The target was a DUF5666 domain-containing protein.

Target sequence: MASAPKAFYRAALPTALTAVYTVPAAGQAVITNIVATNSATTSASVTVRLGGVPLLANVGIAPHGVLTLDVRQVLNAGDKIEVQGNAAQALTHISGVEVS

Starting minibinder sequence: SKYWENFLDVYQGFRAPVIAAVEEGDEEVIELFISSLKFPFDNLVEQMGGKEEDKVEELREKFEELVEALEEGASADEVEKLLDEVINFAKEQA

A model of the two together, with the target as the first chain:
């Protein structure tokens, strides 16, 4: 069993719900931190689903605001991270550990 | 493979917003999208771990052409063409 730190996502949020990471067969992942920053002058929204279940469901971020979560969310083989936003400038970082 | 499917999905999700930013000439937003397009490419390279090296290198050439065009202020028509070259290549692998 090996574990390594990993950036699971680091980009703006697409407007359609999008799978951006799938846990490899025989692997696991642990999400430890999510940060989303809104550089726009209007409110942004952030959706993050883990294994098909919302962790963040259309959560609002004020103009120039930031959302930060420290979590310990386990993903099993085949589970997906899905993301969605309604503002292209809501840049989102999802970090954690990939276990193989 | 799942890696190609994830890459494809991300690029398809950014296609329209990138073209719109180029049409508006918003250099700051274009720079943010360059970073957003780079991440799925770097992630694909990492996930492949040396597998499918010839296909990854072909994708790199298309990706680098797209980024160069965005950095140099290419037209929306040229950016759309280059985006579709990346997307269509990824579809063939997925």
């Amino acid at each position: 069993m090996a574990s390594a730190p990993k950036a699971f996502y680091r980009a703006a949020l697409p407007t359609a719900l999008t799978a951006v990471y799938t846990v490899p067969a025989a692997g696991q992942a642990v999400i430890t931190n999510i940060v989303a920053t809104n550089s726009a002058t209007t409110s942004a929204s952030v959706t993050v689903r883990l294994g098909g279940v919302p962790l963040l469901a259309n959560v609002g971020i004020a103009p120039h605001g930031v959302l930060t979560l420290d979590v310990r969310q386990v993903l099993n083989a085949g589970d997906k991270i899905e993301v969605q936003g309604n503002a292209a400038q809501a840049l989102t970082h999802i970090s954690g550990v990939e276990v193989s | 493979s799942k890696y190609w499917e994830n890459f494809l999905d991300v690029y398809q999700g950014f296609r329209a917003p990138v073209i719109a930013a180029v049409e508006e000439g918003d250099e700051e937003v274009i720079e943010l999208f360059i970073s957003s397009l780079k991440f799925p490419f770097d992630n694909l390279v990492e996930q492949m771990g040396g597998k499918e090296e010839d296909k990854v290198e072909e994708l790199r050439e298309k990706f680098e052409e797209l980024v160069e065009a965005l950095e140099e202020g290419a037209s929306a028509d040229e950016v759309e063409k280059l985006l579709d070259e990346v997307i269509n290549f990824a579809k063939e692998q997925a």

All structures and binding outcomes described here were predicted by computation rather than measured.

## Variant 1: Tyr3→Phe

Relative to the template (the best design so far, here the starting sequence), Tyr3→Phe was predicted to bind about the same and was not kept. In binder helix 1, Tyr3 only grazed target Pro24, and Phe3 had no persistent contact with the target. The hydroxyl group therefore seemed to contribute little.

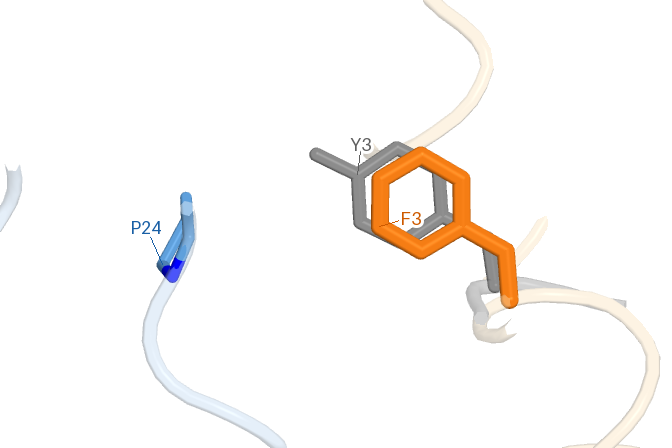
Tyr3→Phe near target Pro24, with the old side chain in gray, the new one in orange and target residues in blue. The close-ups each come from a single predicted structure, whose polar contacts are dashed; a bond that most other predictions lack is treated as absent in the text.

## Variant 2: Phe14→Tyr

The predicted binding outcome for Phe14→Tyr, compared with the template, was a loss, so Phe14 stayed. This helix 1 residue lay against target loop residues Ala12, Leu13 and Pro14. The tyrosine variant could not be placed reliably, leaving the cause uncertain, although a hydroxyl may be hard to accommodate against such a nonpolar patch.

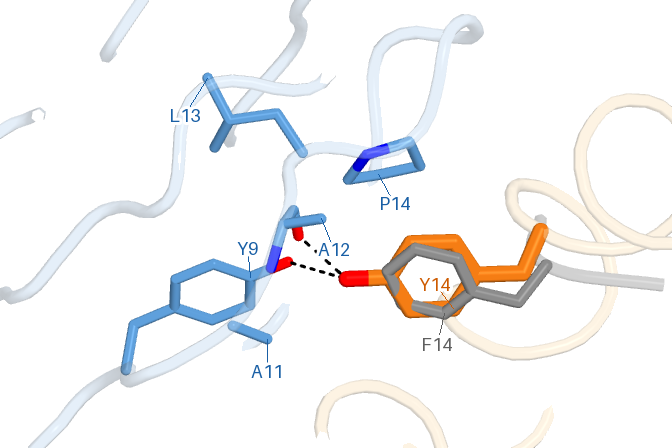
Phe14→Tyr with target Tyr9, Ala11, Ala12, Leu13 and Pro14.

## Variant 3: Lys2→Pro

The Lys2→Pro variant was predicted to bind better and became the template. At the start of binder helix 1, Lys2 had sat close to the similarly charged target Lys80, whereas Pro2 rested against target Thr22. Relief of repulsion and the new contact may both have helped, and proline is generally well tolerated in the first turn of a helix.

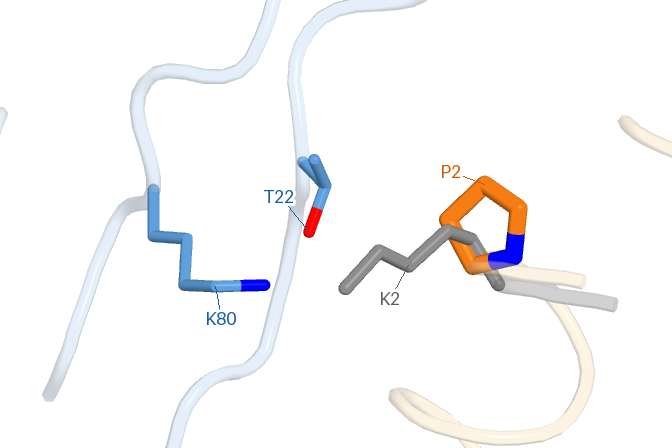
Lys2→Pro with target Thr22 and Lys80.

## Variant 4: Asp9→Ala + Phe39→Tyr

As far as predicted binding went, Asp9→Ala + Phe39→Tyr was highly detrimental, and neither replacement was kept. Binder Asp9, in helix 1, had only brushed target Thr18 and Ala19, while Phe39, in helix 2, had covered the target strand from Ala7 to Arg10. The variant gave no reliable binding geometry. The broader contact made position 39 the likelier cause, but this pair could not separate the two effects.

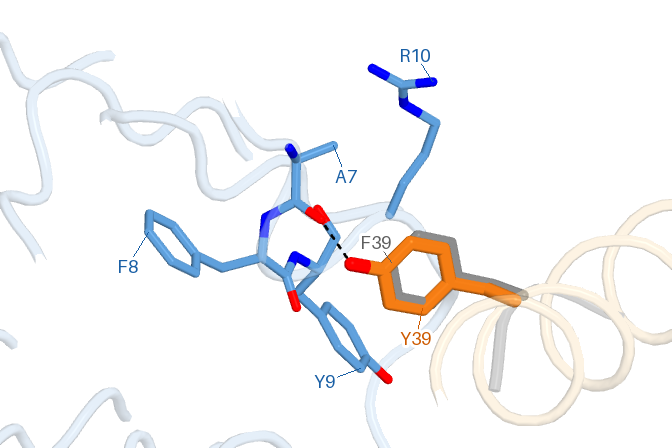
Phe39→Tyr with target Ala7, Phe8, Tyr9 and Arg10.

## Variant 5: Phe14→Tyr

Relative to the template, which now carried Pro2, Phe14→Tyr was predicted to bind far worse and was rejected. Binder Phe14 had lain on the target loop from Ala12 to Pro14, and the placement of the tyrosine variant was again uncertain. The extra hydroxyl was thus disfavored in both backgrounds.

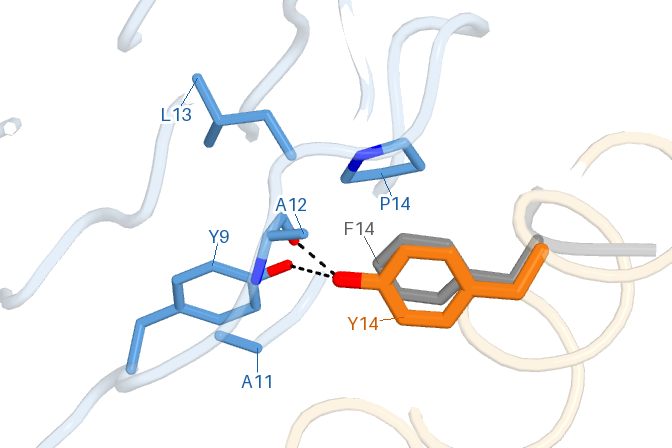
Phe14→Tyr beside target Tyr9 and Ala11 through Pro14.

## Variant 6: Val10→Ile

The computed binding outcome for Val10→Ile was a gain over the template, and the replacement was carried forward. Both side chains at this helix 1 position packed against target Val20. Because the partner was unchanged, the benefit plausibly came from the additional carbon of isoleucine filling out an existing hydrophobic contact.

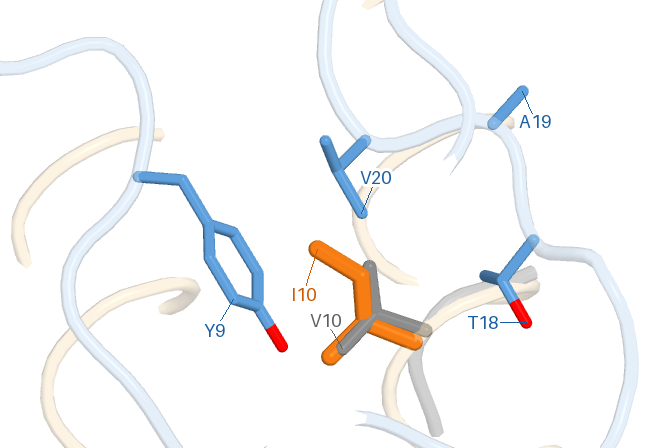
Val10→Ile with target Tyr9, Thr18, Ala19 and Val20.

## Variant 7: Asp9→Asn + Ala20→Glu

The Asp9→Asn + Ala20→Glu variant was expected to bind better, and both helix 1 replacements entered the template. Where binder Asp9 had skimmed target Thr18 and Ala19, Asn9 hydrogen-bonded to the Ala19 backbone. Its amide can donate a hydrogen bond, which a charged carboxylate cannot. Binder position 20 had no lasting target contact before or after, so Asn9 was the more plausible contributor, although it was not tested alone. The gain came despite the loss of a salt bridge between binder Glu46 and target Lys6.

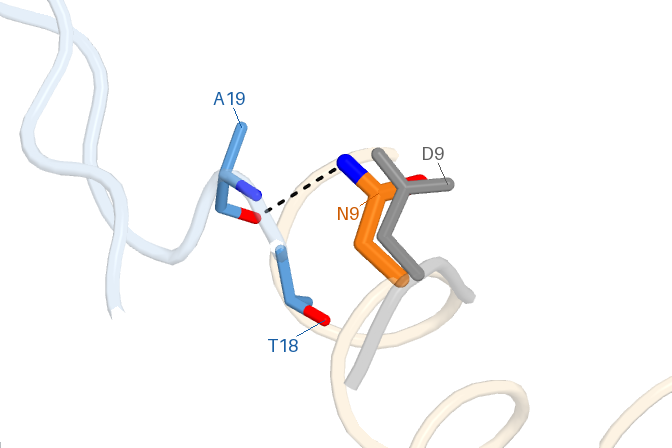
Asp9→Asn with target Thr18 and Ala19.

## Variant 8: Glu72→Asn

In terms of predicted binding, Glu72→Asn was neutral, and the template was unchanged. Neither side chain at this site in binder helix 3 engaged the target consistently, which probably explained why removing the charge mattered little.

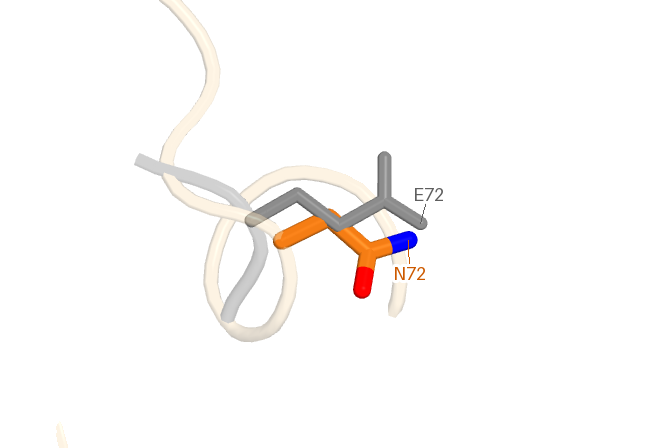
Glu72→Asn, with no target residue near enough to be drawn.

## Variant 9: Ser36→Met

Compared with the template, Ser36→Met was predicted to bind far worse and was discarded. Ser36, in binder helix 2, had fitted against target Ala11 and hydrogen-bonded to the backbone of target Ala12. Met36 touched both alanines but lacked that bond. Binder Phe14 also exchanged its contact with target Leu13 for one with Ala11, and binder Phe33 lost target Ala88. The longer side chain apparently removed a polar anchor and disturbed the surrounding packing.

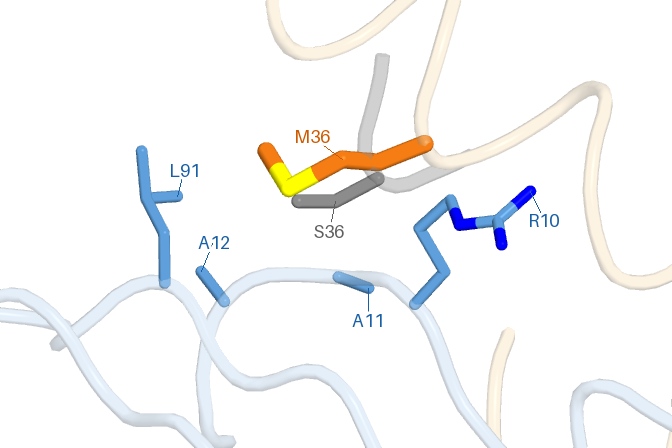
Ser36→Met with target Arg10, Ala11, Ala12 and Leu91.

## Variant 10: Asn6→Gln + Val86→Ile

The modelled binding outcome for Asn6→Gln + Val86→Ile was essentially no change from the template, and neither was retained. In binder helix 1, Asn6 contacted target Val20 and Tyr21 and hydrogen-bonded to Thr22. Gln6 gave up target Val20 but kept Tyr21 and bonded to the Thr22 backbone, perhaps an even exchange. Binder position 86, in helix 4, formed no stable target contact with either side chain.

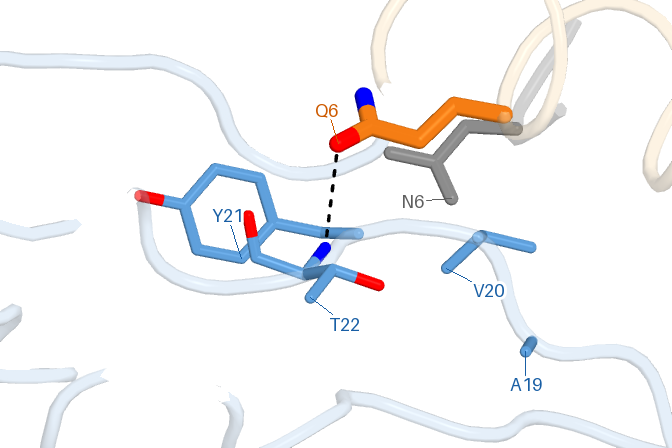
Asn6→Gln with target Ala19, Val20, Tyr21 and Thr22.

## Variant 11: Phe39→Tyr

The Phe39→Tyr variant was dropped, with far weaker predicted binding than the template. Binder Phe39 had packed along target Ala7, Phe8, Tyr9 and Arg10. Tyr39 formed hydrogen bonds to the target backbone at Ala7, Phe8 and Tyr9, but its packing was confined to Tyr9 and Arg10. The new bonds presumably did not repay the lost packing and the cost of stripping water from the hydroxyl. This replacement alone could therefore have accounted for the result of variant 4.

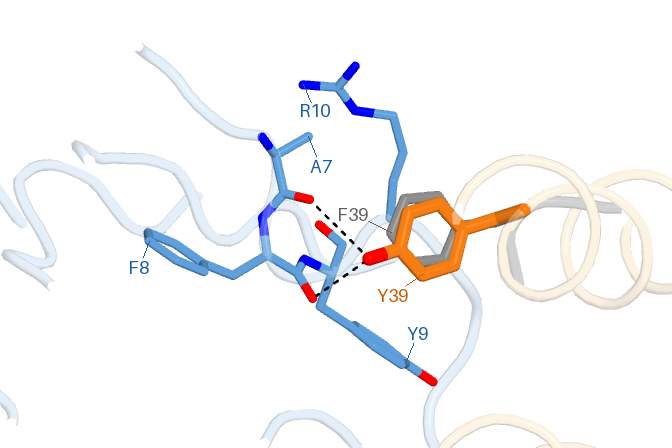
Phe39→Tyr beside target Ala7 through Arg10.

## Variant 12: Pro17→Gln

For predicted binding to the target, Pro17→Gln was beneficial, and it joined the template. Pro17, in binder helix 1, had made no sustained target contact. Gln17 hydrogen-bonded to the backbone of target Leu13 and Thr15 and lay against Pro14 and Thr15, while binder Phe14 gained a contact with target Ala11. A flexible amide appeared well suited to the free backbone groups of this loop. Removing a proline from within the helix may also have helped.

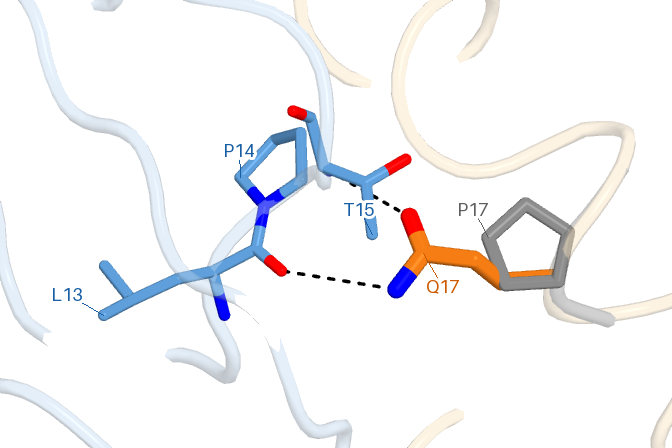
Pro17→Gln with target Leu13, Pro14 and Thr15.

## Variant 13: Phe39→Asp

Relative to the template, Phe39→Asp was expected to bind worse and was not adopted. Of the target stretch from Ala7 to Arg10 that the ring had covered, binder Asp39 held only Arg10, through packing and a backbone hydrogen bond. Binder Phe14 lost target Ala11, and binder Asn43 lost its hydrogen bond to target Lys6. A short, charged side chain seemed unable to replace the broad surface of the ring.

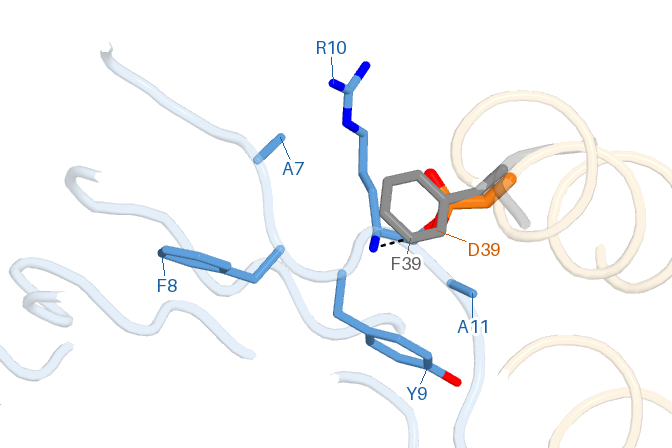
Phe39→Asp with target Ala7 through Ala11.

## Variant 14: Asn6→Gln

The predicted binding outcome for Asn6→Gln alone was neither a gain nor a loss against the template, so Asn6 remained. As in variant 10, binder Gln6 kept the contact with target Tyr21, lost that with Val20 and bonded to the backbone of Thr22. Either amide length appeared adequate here.

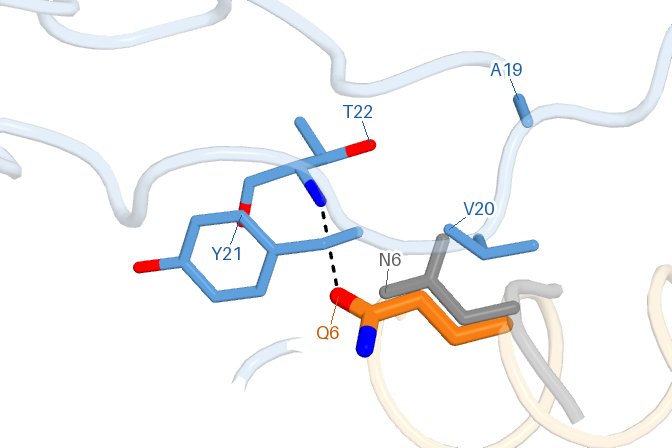
Asn6→Gln beside target Ala19 through Thr22.

## Variant 15: Phe39→Ala

The Phe39→Ala variant was computed to bind far worse than the template and was dropped. In place of the ring's packing from target Ala7 to Arg10, binder Ala39 scarcely reached Arg10. A new hydrogen bond from binder Asn6 to the backbone of target Thr22 did not compensate. The penalty was larger than with aspartate, possibly because aspartate retained a hold on the positively charged target Arg10.

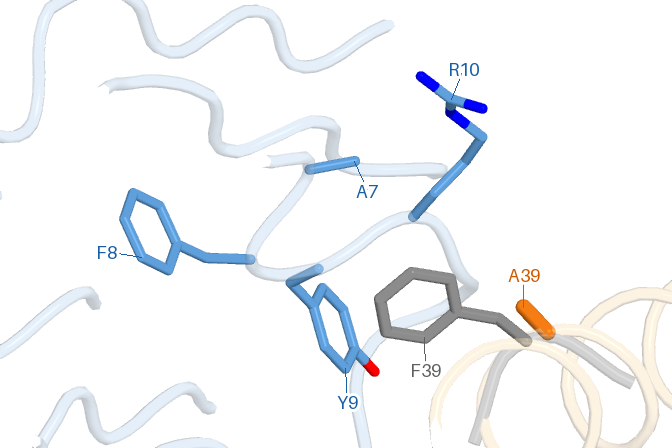
Phe39→Ala with target Ala7, Phe8, Tyr9 and Arg10.

## Variant 16: Gln17→Phe

As far as modelled binding went, Gln17→Phe was strongly detrimental, and the template kept Gln17. Binder Phe17 leaned on target Thr15 and Ala87, but the backbone hydrogen bonds to target Leu13 and Thr15 were gone, as was the Pro14 contact. Together with the proline comparison, this suggested that the site rewarded hydrogen bonding more than nonpolar bulk.

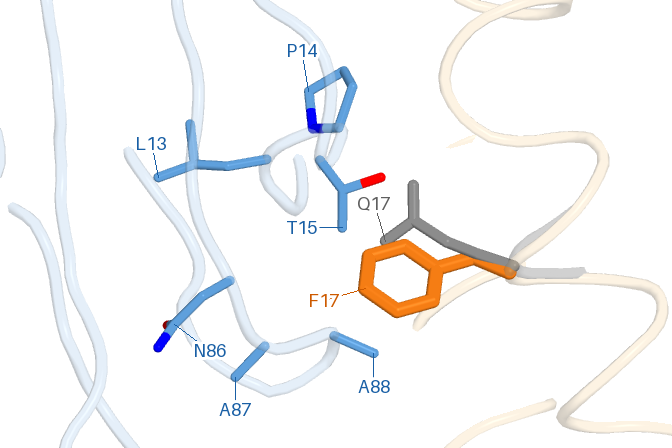
Gln17→Phe with target Leu13 through Thr15 and Asn86 through Ala88.

## Variant 17: Asn43→Glu

Relative to the template, Asn43→Glu was predicted to bind about equally well and was not carried forward. The hydrogen bond from this helix 2 position to target Lys6 became a salt bridge, and binder Asn6 gained a bond to the backbone of target Thr22. The charge pair may have added little because water competes effectively for such groups.

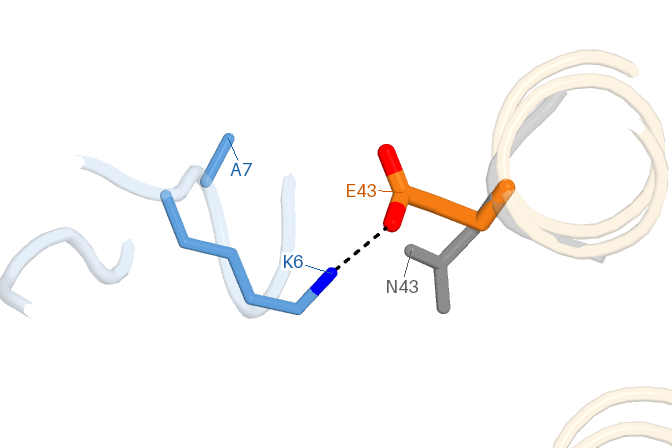
Asn43→Glu with target Lys6 and Ala7.

## Final design

The best design was variant 12, which carried Lys2→Pro + Asp9→Asn + Val10→Ile + Pro17→Gln + Ala20→Glu and was predicted to bind far better than the starting design.

Final sequence: SPYWENFLNIYQGFRAQVIEAVEEGDEEVIELFISSLKFPFDNLVEQMGGKEEDKVEELREKFEELVEALEEGASADEVEKLLDEVINFAKEQA

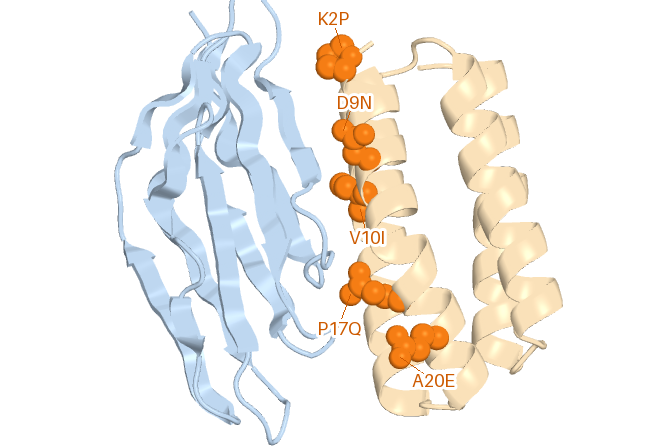
The whole final complex, with the target in pale blue, the binder in pale orange and the side chains that differ from the start as orange spheres.

## What the predictions favored

Binder helices 1 and 2 carried the interface. Along the target strand from Ala19 to Thr22, the predictions favored proline over lysine at binder position 2 and isoleucine over valine at 10, and accepted either asparagine or glutamine at 6. Binder Asn9 added a backbone hydrogen bond, although its benefit was seen only together with Glu20. The target loop from Ala12 to Thr15 was best matched by a nonpolar phenylalanine at binder position 14 and a hydrogen-bonding glutamine at 17.

In helix 2, the predictions favored a small hydrogen-bonding serine at position 36 and a phenylalanine at 39 lying along target Ala7 to Arg10. Either asparagine or glutamate at 43 could engage target Lys6. Binder Leu32 and Phe33 contacted target Gln89 and Ala88, respectively, but were never varied.

The choices predicted to weaken binding, and so best avoided, were a lysine near target Lys80, tyrosine at binder position 14 or 39, a short side chain at 39, and a bulky nonpolar residue in place of Gln17 or Ser36.